An antibody Fv against a Nif11-like leader peptide protein

The starting design is an antibody Fv modelled against a Nif11-like leader peptide domain-containing protein from Xanthomonadaceae. Its heavy chain lies along a target helix and the following loop, while its light chain covers the neighbouring strands and reaches the same helix. All structures and binding effects here are a model's plausible estimates, not measurements.

Target: MTQFNIRLDQRLDDLATFERRLQAQDPAALADTDASDILRVSTSLGEDEIAASLRMAGHTGETVQIERQASTCCGGCGG

Starting design: VH: EVQLVQSGAEVKKPGSSVKVSCKASGGTFSEAFFSWVRQAPGQGLEWMGVISVLTGKTNYAQKFQGRVTITADESTSTAYMELSSLRSEDTAVYYCAREDHDHDTSILSIYWGQGTLVTVSS VL: NFMLTQPHSVSESPGKTVTISCTRSSGGDLIRRVQWYQQRPGSAPTTVIYDDNKRASGVPDRFSGSIDSSSNSASLTISGLKTEDEADYYCQSKDFFLRAKVFGGGTKLTVL

Modelled complex:
């Protein structure tokens, strides 16, 4: 499981729709905005799938910054 | 418009398995998400897991990992939850819940089945 | 895991306003993405609030949801109480790290 921090020029208009698109491929996926207004994503999907979902929400190009976070070791520490 | 009708009550012995069905009518089944939630007598709600019908992929609560299997059958518009290695503390009402998201309006529609009592007793 | 704490019961008179709290235990993350469910005796739950403050279809506007970041809590507020509002109410939030849904213990609302 991988967590991503995503910086956007504009706030996501519809977080629920974006999350649902991710959940079609990964039902465990969650999307949320933290206290710093960074879009957080927890998913087994890769950056390409996340970028595709962001493009469908109207967020494209070099203004989208996807940062993979360090792995979290809690119940899912395998391998 | 969406209706969810669950299978009838069951009485099971410890160590056996149960498979509860949730038949859907209305809406677009292939794009729905089905969650299963249970409620022990006199207790609150407990989430068990979810399936995306479109991809068949699932996510299970850690407590049930290894004992629960959630499936969906598009040909019959039916979701299933199977719980194995039953114990007395698995006695509960089991609910299916369906979520439909309208991408054009961003409205989330949430539908619940009537519940299925599963009693585990020797 | 975090816990969601609700009062066991609340009561209020018809026509009045009640607020049901839902507090996330310490865990380094804020409560967000809250859903609220109503369950009348002998019935399946129904969803009344999703995404913190959005009413589900058919839910009267006297039901509202809110978040208070300073106390790390969510609230369900029901104004103009009716006897038909007597039910159990559950909050639910998501555990971002375990990607699981967590329910509060439930609150029994009595309308006297």
């Amino acid at each position: 499981m991988t967590q991503f921090n995503i910086r956007l020029d504009q706030r996501l208009d519809d977080l629920a729709t974006f999350e649902r698109r991710l959940q079609a491929q990964d039902p465990a996926a969650l999307a949320d905005t933290d206290a710093s207004d960074i879009l957080r994503v927890s998913t087994s999907l890769g950056e390409d799938e996340i970028a595709a979902s962001l493009r469908m929400a109207g967020h494209t190009g070099e203004t989208v910054q996807i940062e993979r976070q360090a792995s979290t070791c809690c119940g899912g520490c395998g391998g | 418009e969406v209706q969810l009708v669950q299978s009838g009550a069951e009485v099971k012995k410890p160590g056996s398995s149960v498979k509860v069905s949730c038949k859907a009518s209305g809406g677009t089944f292939s794009e729905a998400f089905f969650s299963w939630v249970r409620q022990a007598p006199g207790q609150g709600l407990e989430w068990m897991g979810v399936i995306s019908v479109l991809t068949g992929k699932t996510n299970y609560a850690q407590k049930f990992q290894g004992r629960v299997t959630i499936t969906a059958d598009e040909s019959t518009s039916t979701a299933y939850m199977e719980l194995s290695s039953l114990r007395s503390e698995d006695t509960a009402v089991y609910y299916c819940a369906r979520e439909d998201h309208d991408h054009d309006t961003s409205i989330l529609s949430i539908y619940w089945g009537q519940g299925t009592l599963v009693t585990v007793s020797s | 895991n975090f816990m969601l704490t609700q009062p066991h019961s609340v009561s209020e008179s018809p026509g009045k306003t009640v607020t049901i709290s839902c507090t996330r235990s310490s865990g380094g993350d804020l409560i967000r993405r809250v859903q609220w469910y109503q369950q009348r005796p002998g019935s399946a739950p129904t969803t009344v609030i999703y995404d913190d403050n959005k009413r589900a279809s058919g839910v009267p506007d006297r039901f509202s949801g809110s978040i208070d970041s300073s106390s790390n809590s969510a609230s369900l507020t029901i104004s103009g109480l009716k006897t038909e509002d007597e039910a159990d109410y559950y909050c639910q939030s998501k555990d971002f790290f375990l990607r699981a849904k967590v329910f509060g213990g439930g609150t029994k609302l009595t309308v006297l």

Binder residues carry H: or L: for the heavy or light chain, and target residues have no prefix. Numbering is sequential along each chain. Each variant is compared with the template, the best design so far.

The first variant, H:Ser106→Leu, replaces a CDR-H3 serine that hydrogen-bonds to Asp14. Predicted binding is level with the template. Leucine rests against Asp14, perhaps making up for the lost bond, and serine is retained.

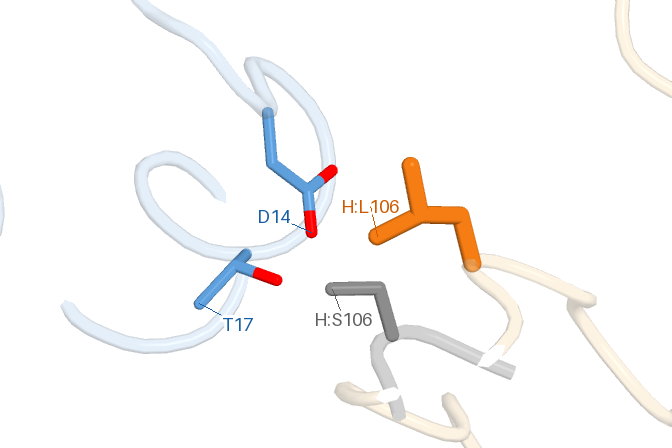
H:Ser106→Leu beside Asp14 and Thr17, with the old side chain gray, the new one orange and target residues blue. Only one of the repeated predictions is pictured each time, with dashes for its possible hydrogen bonds; the discussion ignores those that don't recur across predictions.

H:Phe33→Trp enlarges a CDR-H1 ring lying against Gln23 and Ala24. The result is a steep decline in predicted binding. The variant cannot be placed reliably on the target, so no contacts explain the loss, though tryptophan may be too bulky here. Phenylalanine stays.

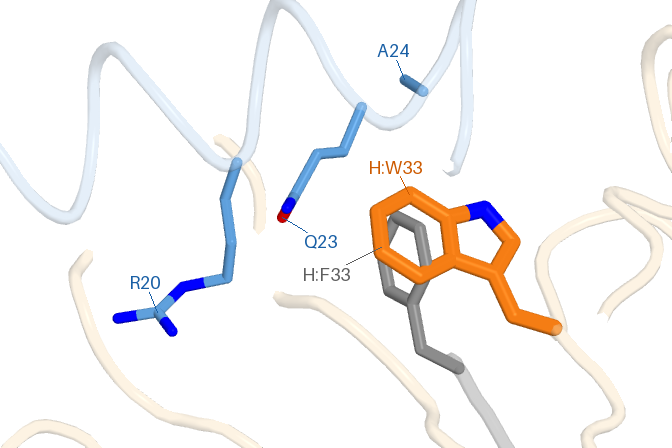
H:Phe33→Trp near Arg20, Gln23 and Ala24.

L:Arg32→Leu removes a CDR-L1 arginine that pairs with Asp32 and bonds to the Thr33 backbone, but lies near the positive Arg40. The variant keeps its predicted affinity and is not adopted. Leucine only grazes Leu15, Asp32 and Thr33, so relief from repulsion may offset the lost polar bonds.

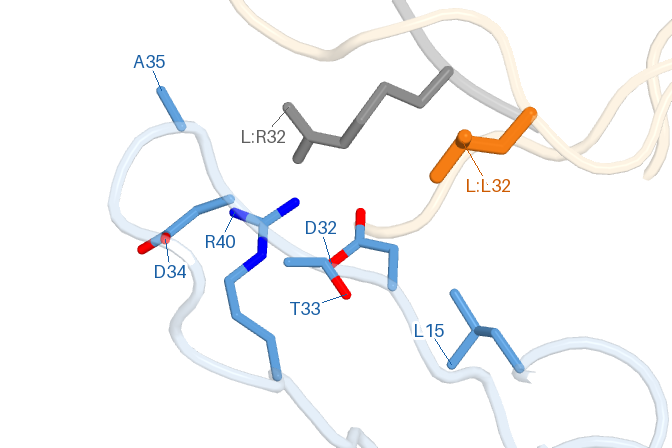
L:Arg32→Leu among Leu15, Asp32, Thr33 and Arg40.

H:Asn59→Phe alters a CDR-H2 residue touching Pro27 and Ala28. The complex is predicted to form more readily, and this becomes the template. Phenylalanine lies on Ala28, while H:Phe33 and H:Val50 now meet Pro27. A more hydrophobic surface probably suits this nonpolar stretch of loop, despite hydrogen bonds lost elsewhere.

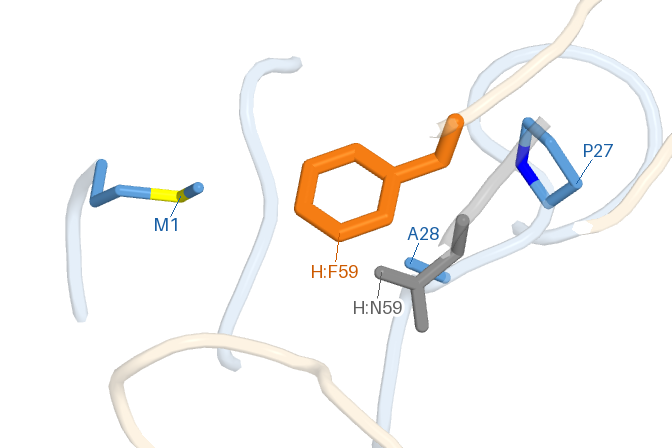
H:Asn59→Phe beside Met1, Pro27 and Ala28.

L:Phe96→Leu trims a CDR-L3 side chain spanning Leu30, Asp32, Arg40, Val41 and Ser42. The binder is expected to grip about as tightly as the template, which stands. Leucine still reaches Leu30, Arg40 and Ser42 and preserves a backbone hydrogen bond to Ser42, suggesting that the ring is dispensable.

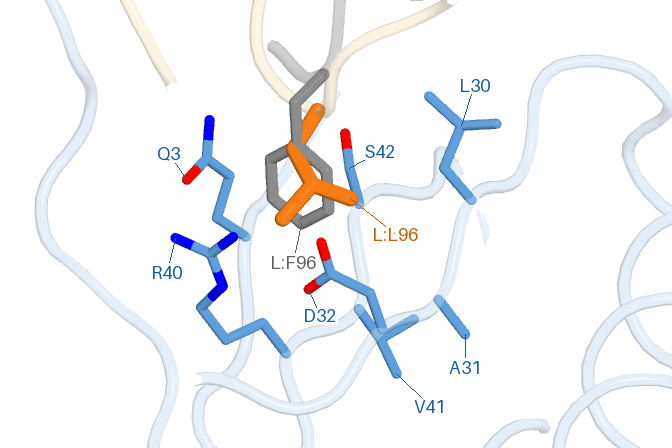
L:Phe96→Leu against Leu30, Asp32, Arg40 and Ser42.

H:Thr58→Pro changes a CDR-H2 residue that only brushes Pro27. Computed binding is flat, and threonine remains. Proline makes equally little contact, as might be expected at the margin of an interface.

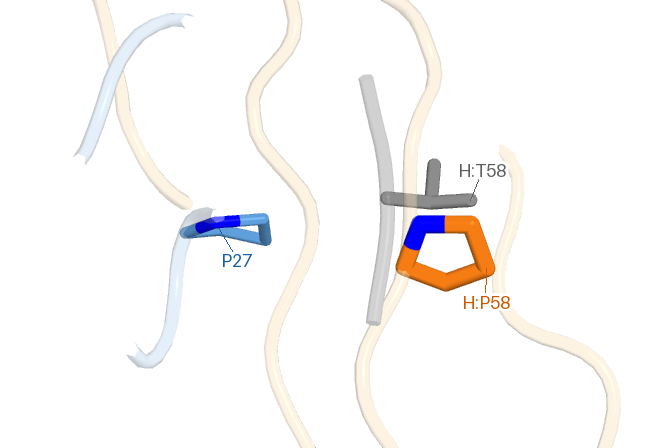
H:Thr58→Pro near Pro27.

H:Glu99→Gly removes a CDR-H3 carboxylate just within reach of Arg20. What follows is a decline in predicted binding, so glutamate is kept. Glycine makes no lasting contact with the target. The loss may reflect weaker attraction to Arg20 or a floppier loop, but the contacts do not settle this.

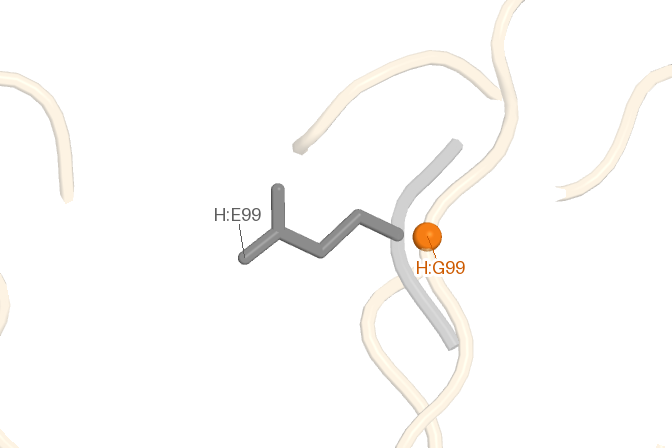
The site of H:Glu99→Gly, with no target residue close enough to be drawn.

L:Lys94→Arg lengthens a basic CDR-L3 residue that, in this template, touches only Leu30. The variant gains predicted affinity and is carried forward. Arginine holds Leu30 and forms a salt bridge with Glu19, as lysine does in the starting design. Its longer reach and broad guanidinium group probably make that pairing easier to maintain.

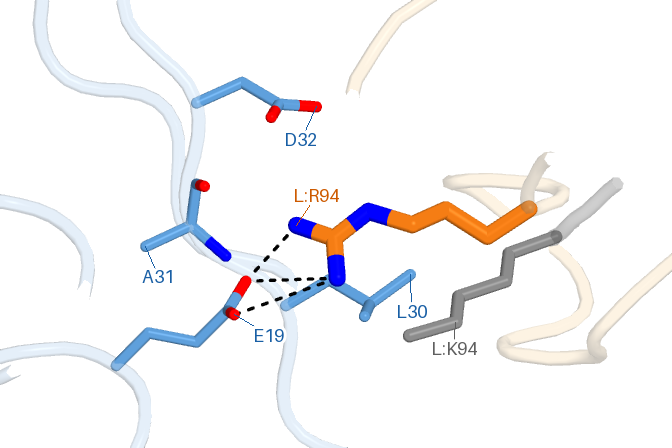
L:Lys94→Arg beside Glu19 and Leu30.

H:Thr55→Asn and L:Arg99→Phe come together. The CDR-H2 threonine bonds to the Ala24 backbone, while the CDR-L3 arginine touches Met1, Ala28, Leu30 and Ser42 and pairs with Asp26. The complex is predicted to form far less readily, and both changes are dropped. Asparagine bonds to the backbone of Ala24 and Gln25, phenylalanine reaches only Ala28, and the binder shifts on the target. Losing the arginine's contacts is a plausible cause, but neither change is tested alone.

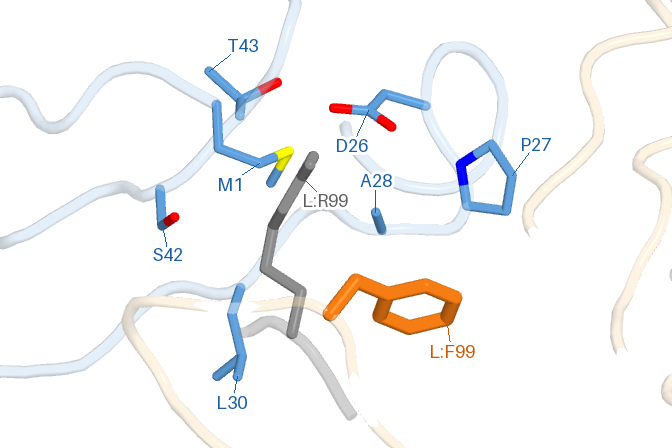
L:Arg99→Phe among Met1, Asp26, Ala28, Leu30 and Ser42.

L:Arg32→Gln returns to the CDR-L1 arginine, which now touches Asp32 without a salt bridge and remains near Arg40. The binder is expected to grip more tightly, and it becomes the template. Glutamine hydrogen-bonds to Asp32 and the Thr33 backbone. Like leucine it removes the positive charge, but it also supplies polar bonds, which may explain their different outcomes.

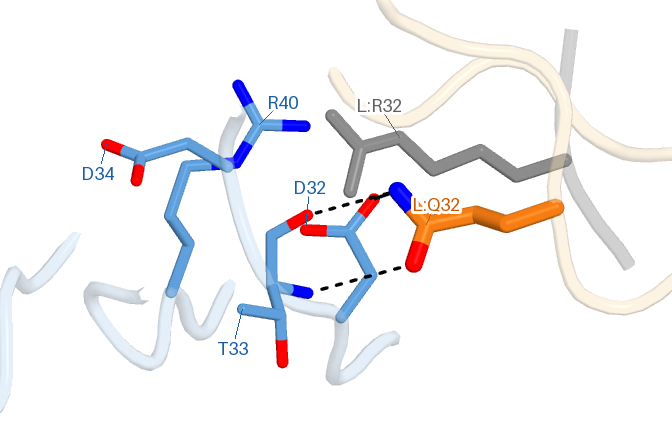
L:Arg32→Gln beside Asp32, Thr33 and Arg40.

H:His103→Tyr replaces a CDR-H3 residue that contacts Thr17 and Arg20, bonding to Thr17 through its own backbone. Modelled binding is essentially unchanged, and histidine stays. Tyrosine lies along Arg20 and Arg21 while H:His101 bonds to Thr17, apparently an even exchange.

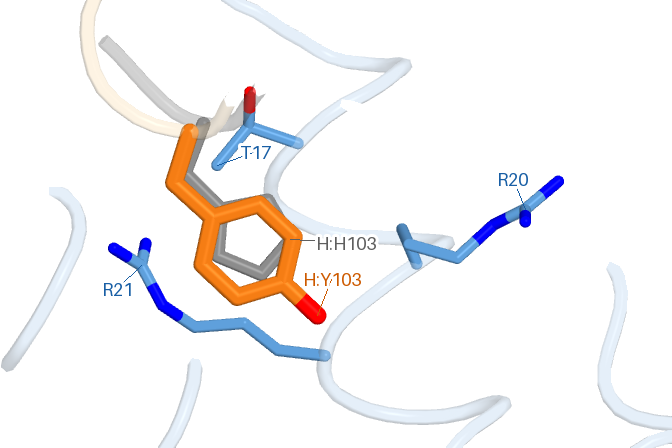
H:His103→Tyr beside Thr17, Arg20 and Arg21.

H:Thr58→Trp and H:Phe59→Tyr alter adjacent CDR-H2 residues, one skimming Pro27 and the other resting on Ala28. Together they bring an improvement in predicted binding, and both enter the template. Tyrosine reaches Met1 as well as Ala28, whereas tryptophan remains peripheral. Elsewhere, H:Ser106 gains hydrogen bonds to the helix and H:Glu99 loses a salt bridge with Arg20. Wider coverage by tyrosine may help, but the credit cannot be divided.

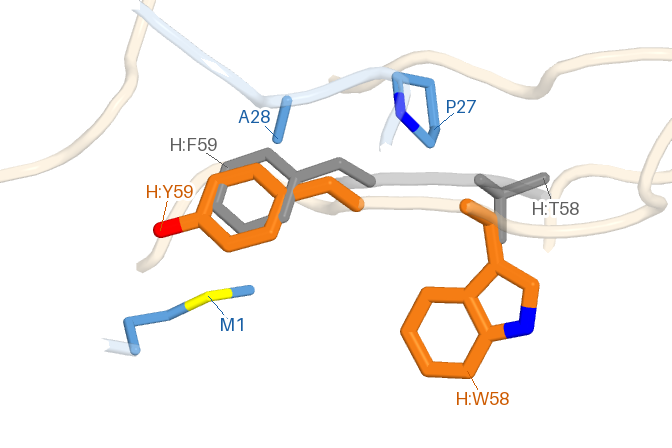
H:Thr58→Trp and H:Phe59→Tyr near Met1, Pro27 and Ala28.

H:Ser52→Val changes a small CDR-H2 residue now touching Pro27. The variant retains its computed affinity, leaving the template as it is. Valine meets Ala24 and Pro27, but H:Phe33 and H:Val50 let go of that proline, so the packing seems merely redistributed.

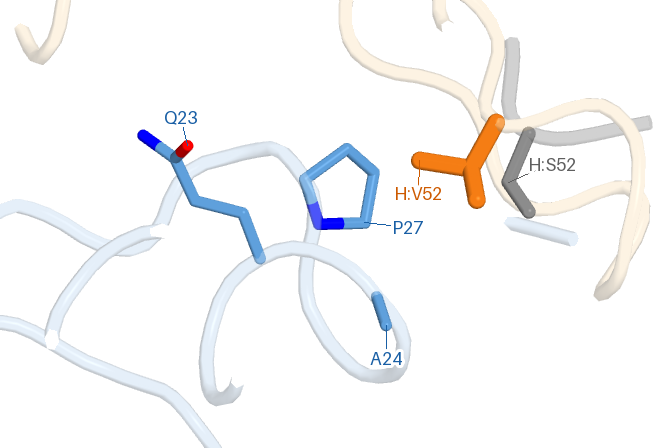
H:Ser52→Val beside Gln23, Ala24 and Pro27.

H:Leu108→Gln puts an amide where a CDR-H3 leucine leans on Arg20. The complex is predicted to form less readily, and leucine is kept. Glutamine scarcely reaches Arg20, and H:His103 loses its packing against Arg20 and Arg21. Leucine probably offers a nonpolar rest for the arginine side chain and helps seat the loop.

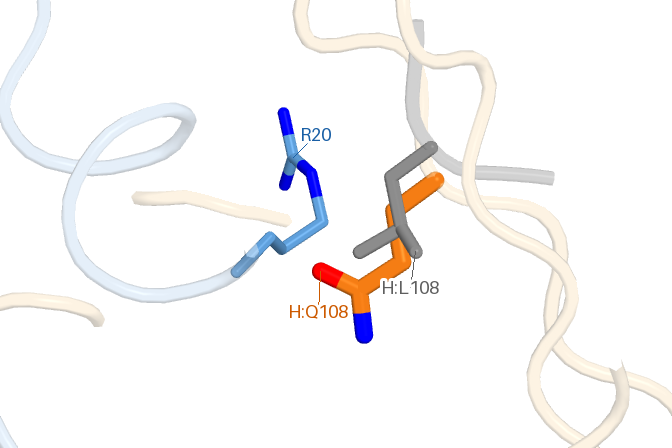
H:Leu108→Gln beside Arg20.

L:Leu30→Ile reshapes a CDR-L1 side chain touching Asp34 and Ala35. The binder is expected to hold about as tightly as before, and the change is not adopted. Isoleucine contacts only Ala35, suggesting that exact shape matters little at this edge.

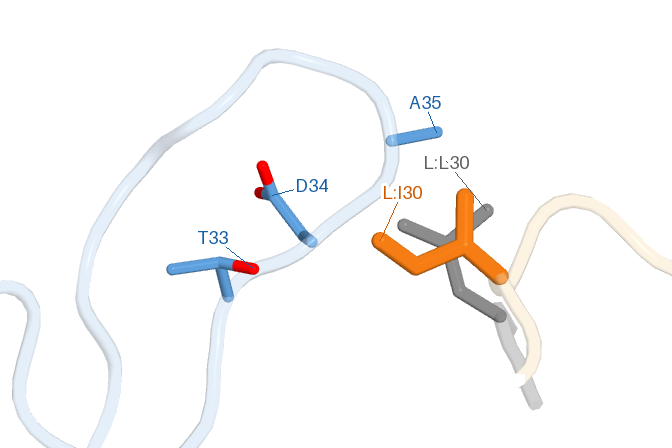
L:Leu30→Ile near Thr33, Asp34 and Ala35.

H:Val50→Tyr places a large ring where a CDR-H2 valine meets Pro27. Predicted binding is sharply down, and valine stays. Tyrosine finds no stable target contact, while H:Phe33 loses Gln23, H:Ser52 loses Pro27 and H:Lys57 loses its bond to the Gln25 backbone. The ring probably crowds the site and displaces the target loop.

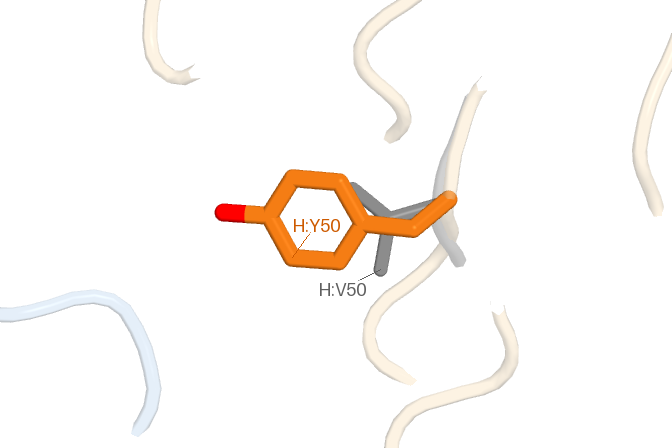
H:Val50→Tyr, with the old binder laid onto the new pose and no target residue close enough to be drawn.

The best design combines H:Thr58→Trp, H:Asn59→Tyr (by way of phenylalanine), L:Arg32→Gln and L:Lys94→Arg. It is predicted to bind far better than the starting design, and its interface is modelled with confidence.

Best design: VH: EVQLVQSGAEVKKPGSSVKVSCKASGGTFSEAFFSWVRQAPGQGLEWMGVISVLTGKWYYAQKFQGRVTITADESTSTAYMELSSLRSEDTAVYYCAREDHDHDTSILSIYWGQGTLVTVSS VL: NFMLTQPHSVSESPGKTVTISCTRSSGGDLIQRVQWYQQRPGSAPTTVIYDDNKRASGVPDRFSGSIDSSSNSASLTISGLKTEDEADYYCQSRDFFLRAKVFGGGTKLTVL

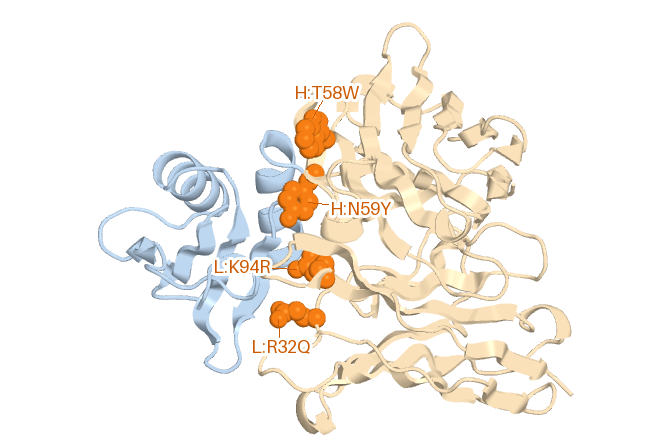
The whole complex, with the target pale blue, the binder pale orange and side chains that differ from the start shown as orange spheres.

At the target loop around Pro27 and Ala28, the predictions favor a close-fitting, largely nonpolar surface. This means an aromatic ring at H:59, phenylalanine at H:33 and compact residues at H:50 and H:52, with H:Lys57 bonding to the Gln25 backbone. Along the helix, they favor complementary charge backed by packing. L:Arg94 and L:Arg33 pair with Glu19, while Arg20 pairs with L:Asp51 and lies against H:Leu108, H:His101 and H:His103. Glutamate is preferred to glycine at H:99, although its salt bridge comes and goes.

Over the strands, the predictions favor a neutral hydrogen-bonding residue at L:32 and a hydrophobic one at L:96, with L:Asp29 facing Arg40. L:Arg99 is worth keeping for its broad reach, though the evidence comes from a paired change. The substitutions tried at H:52, H:103, H:106, L:30 and L:96 make little predicted difference. The changes to avoid are extra bulk at H:33 or H:50, a polar replacement for H:Leu108, glycine at H:99, and asparagine at H:55 combined with phenylalanine at L:99.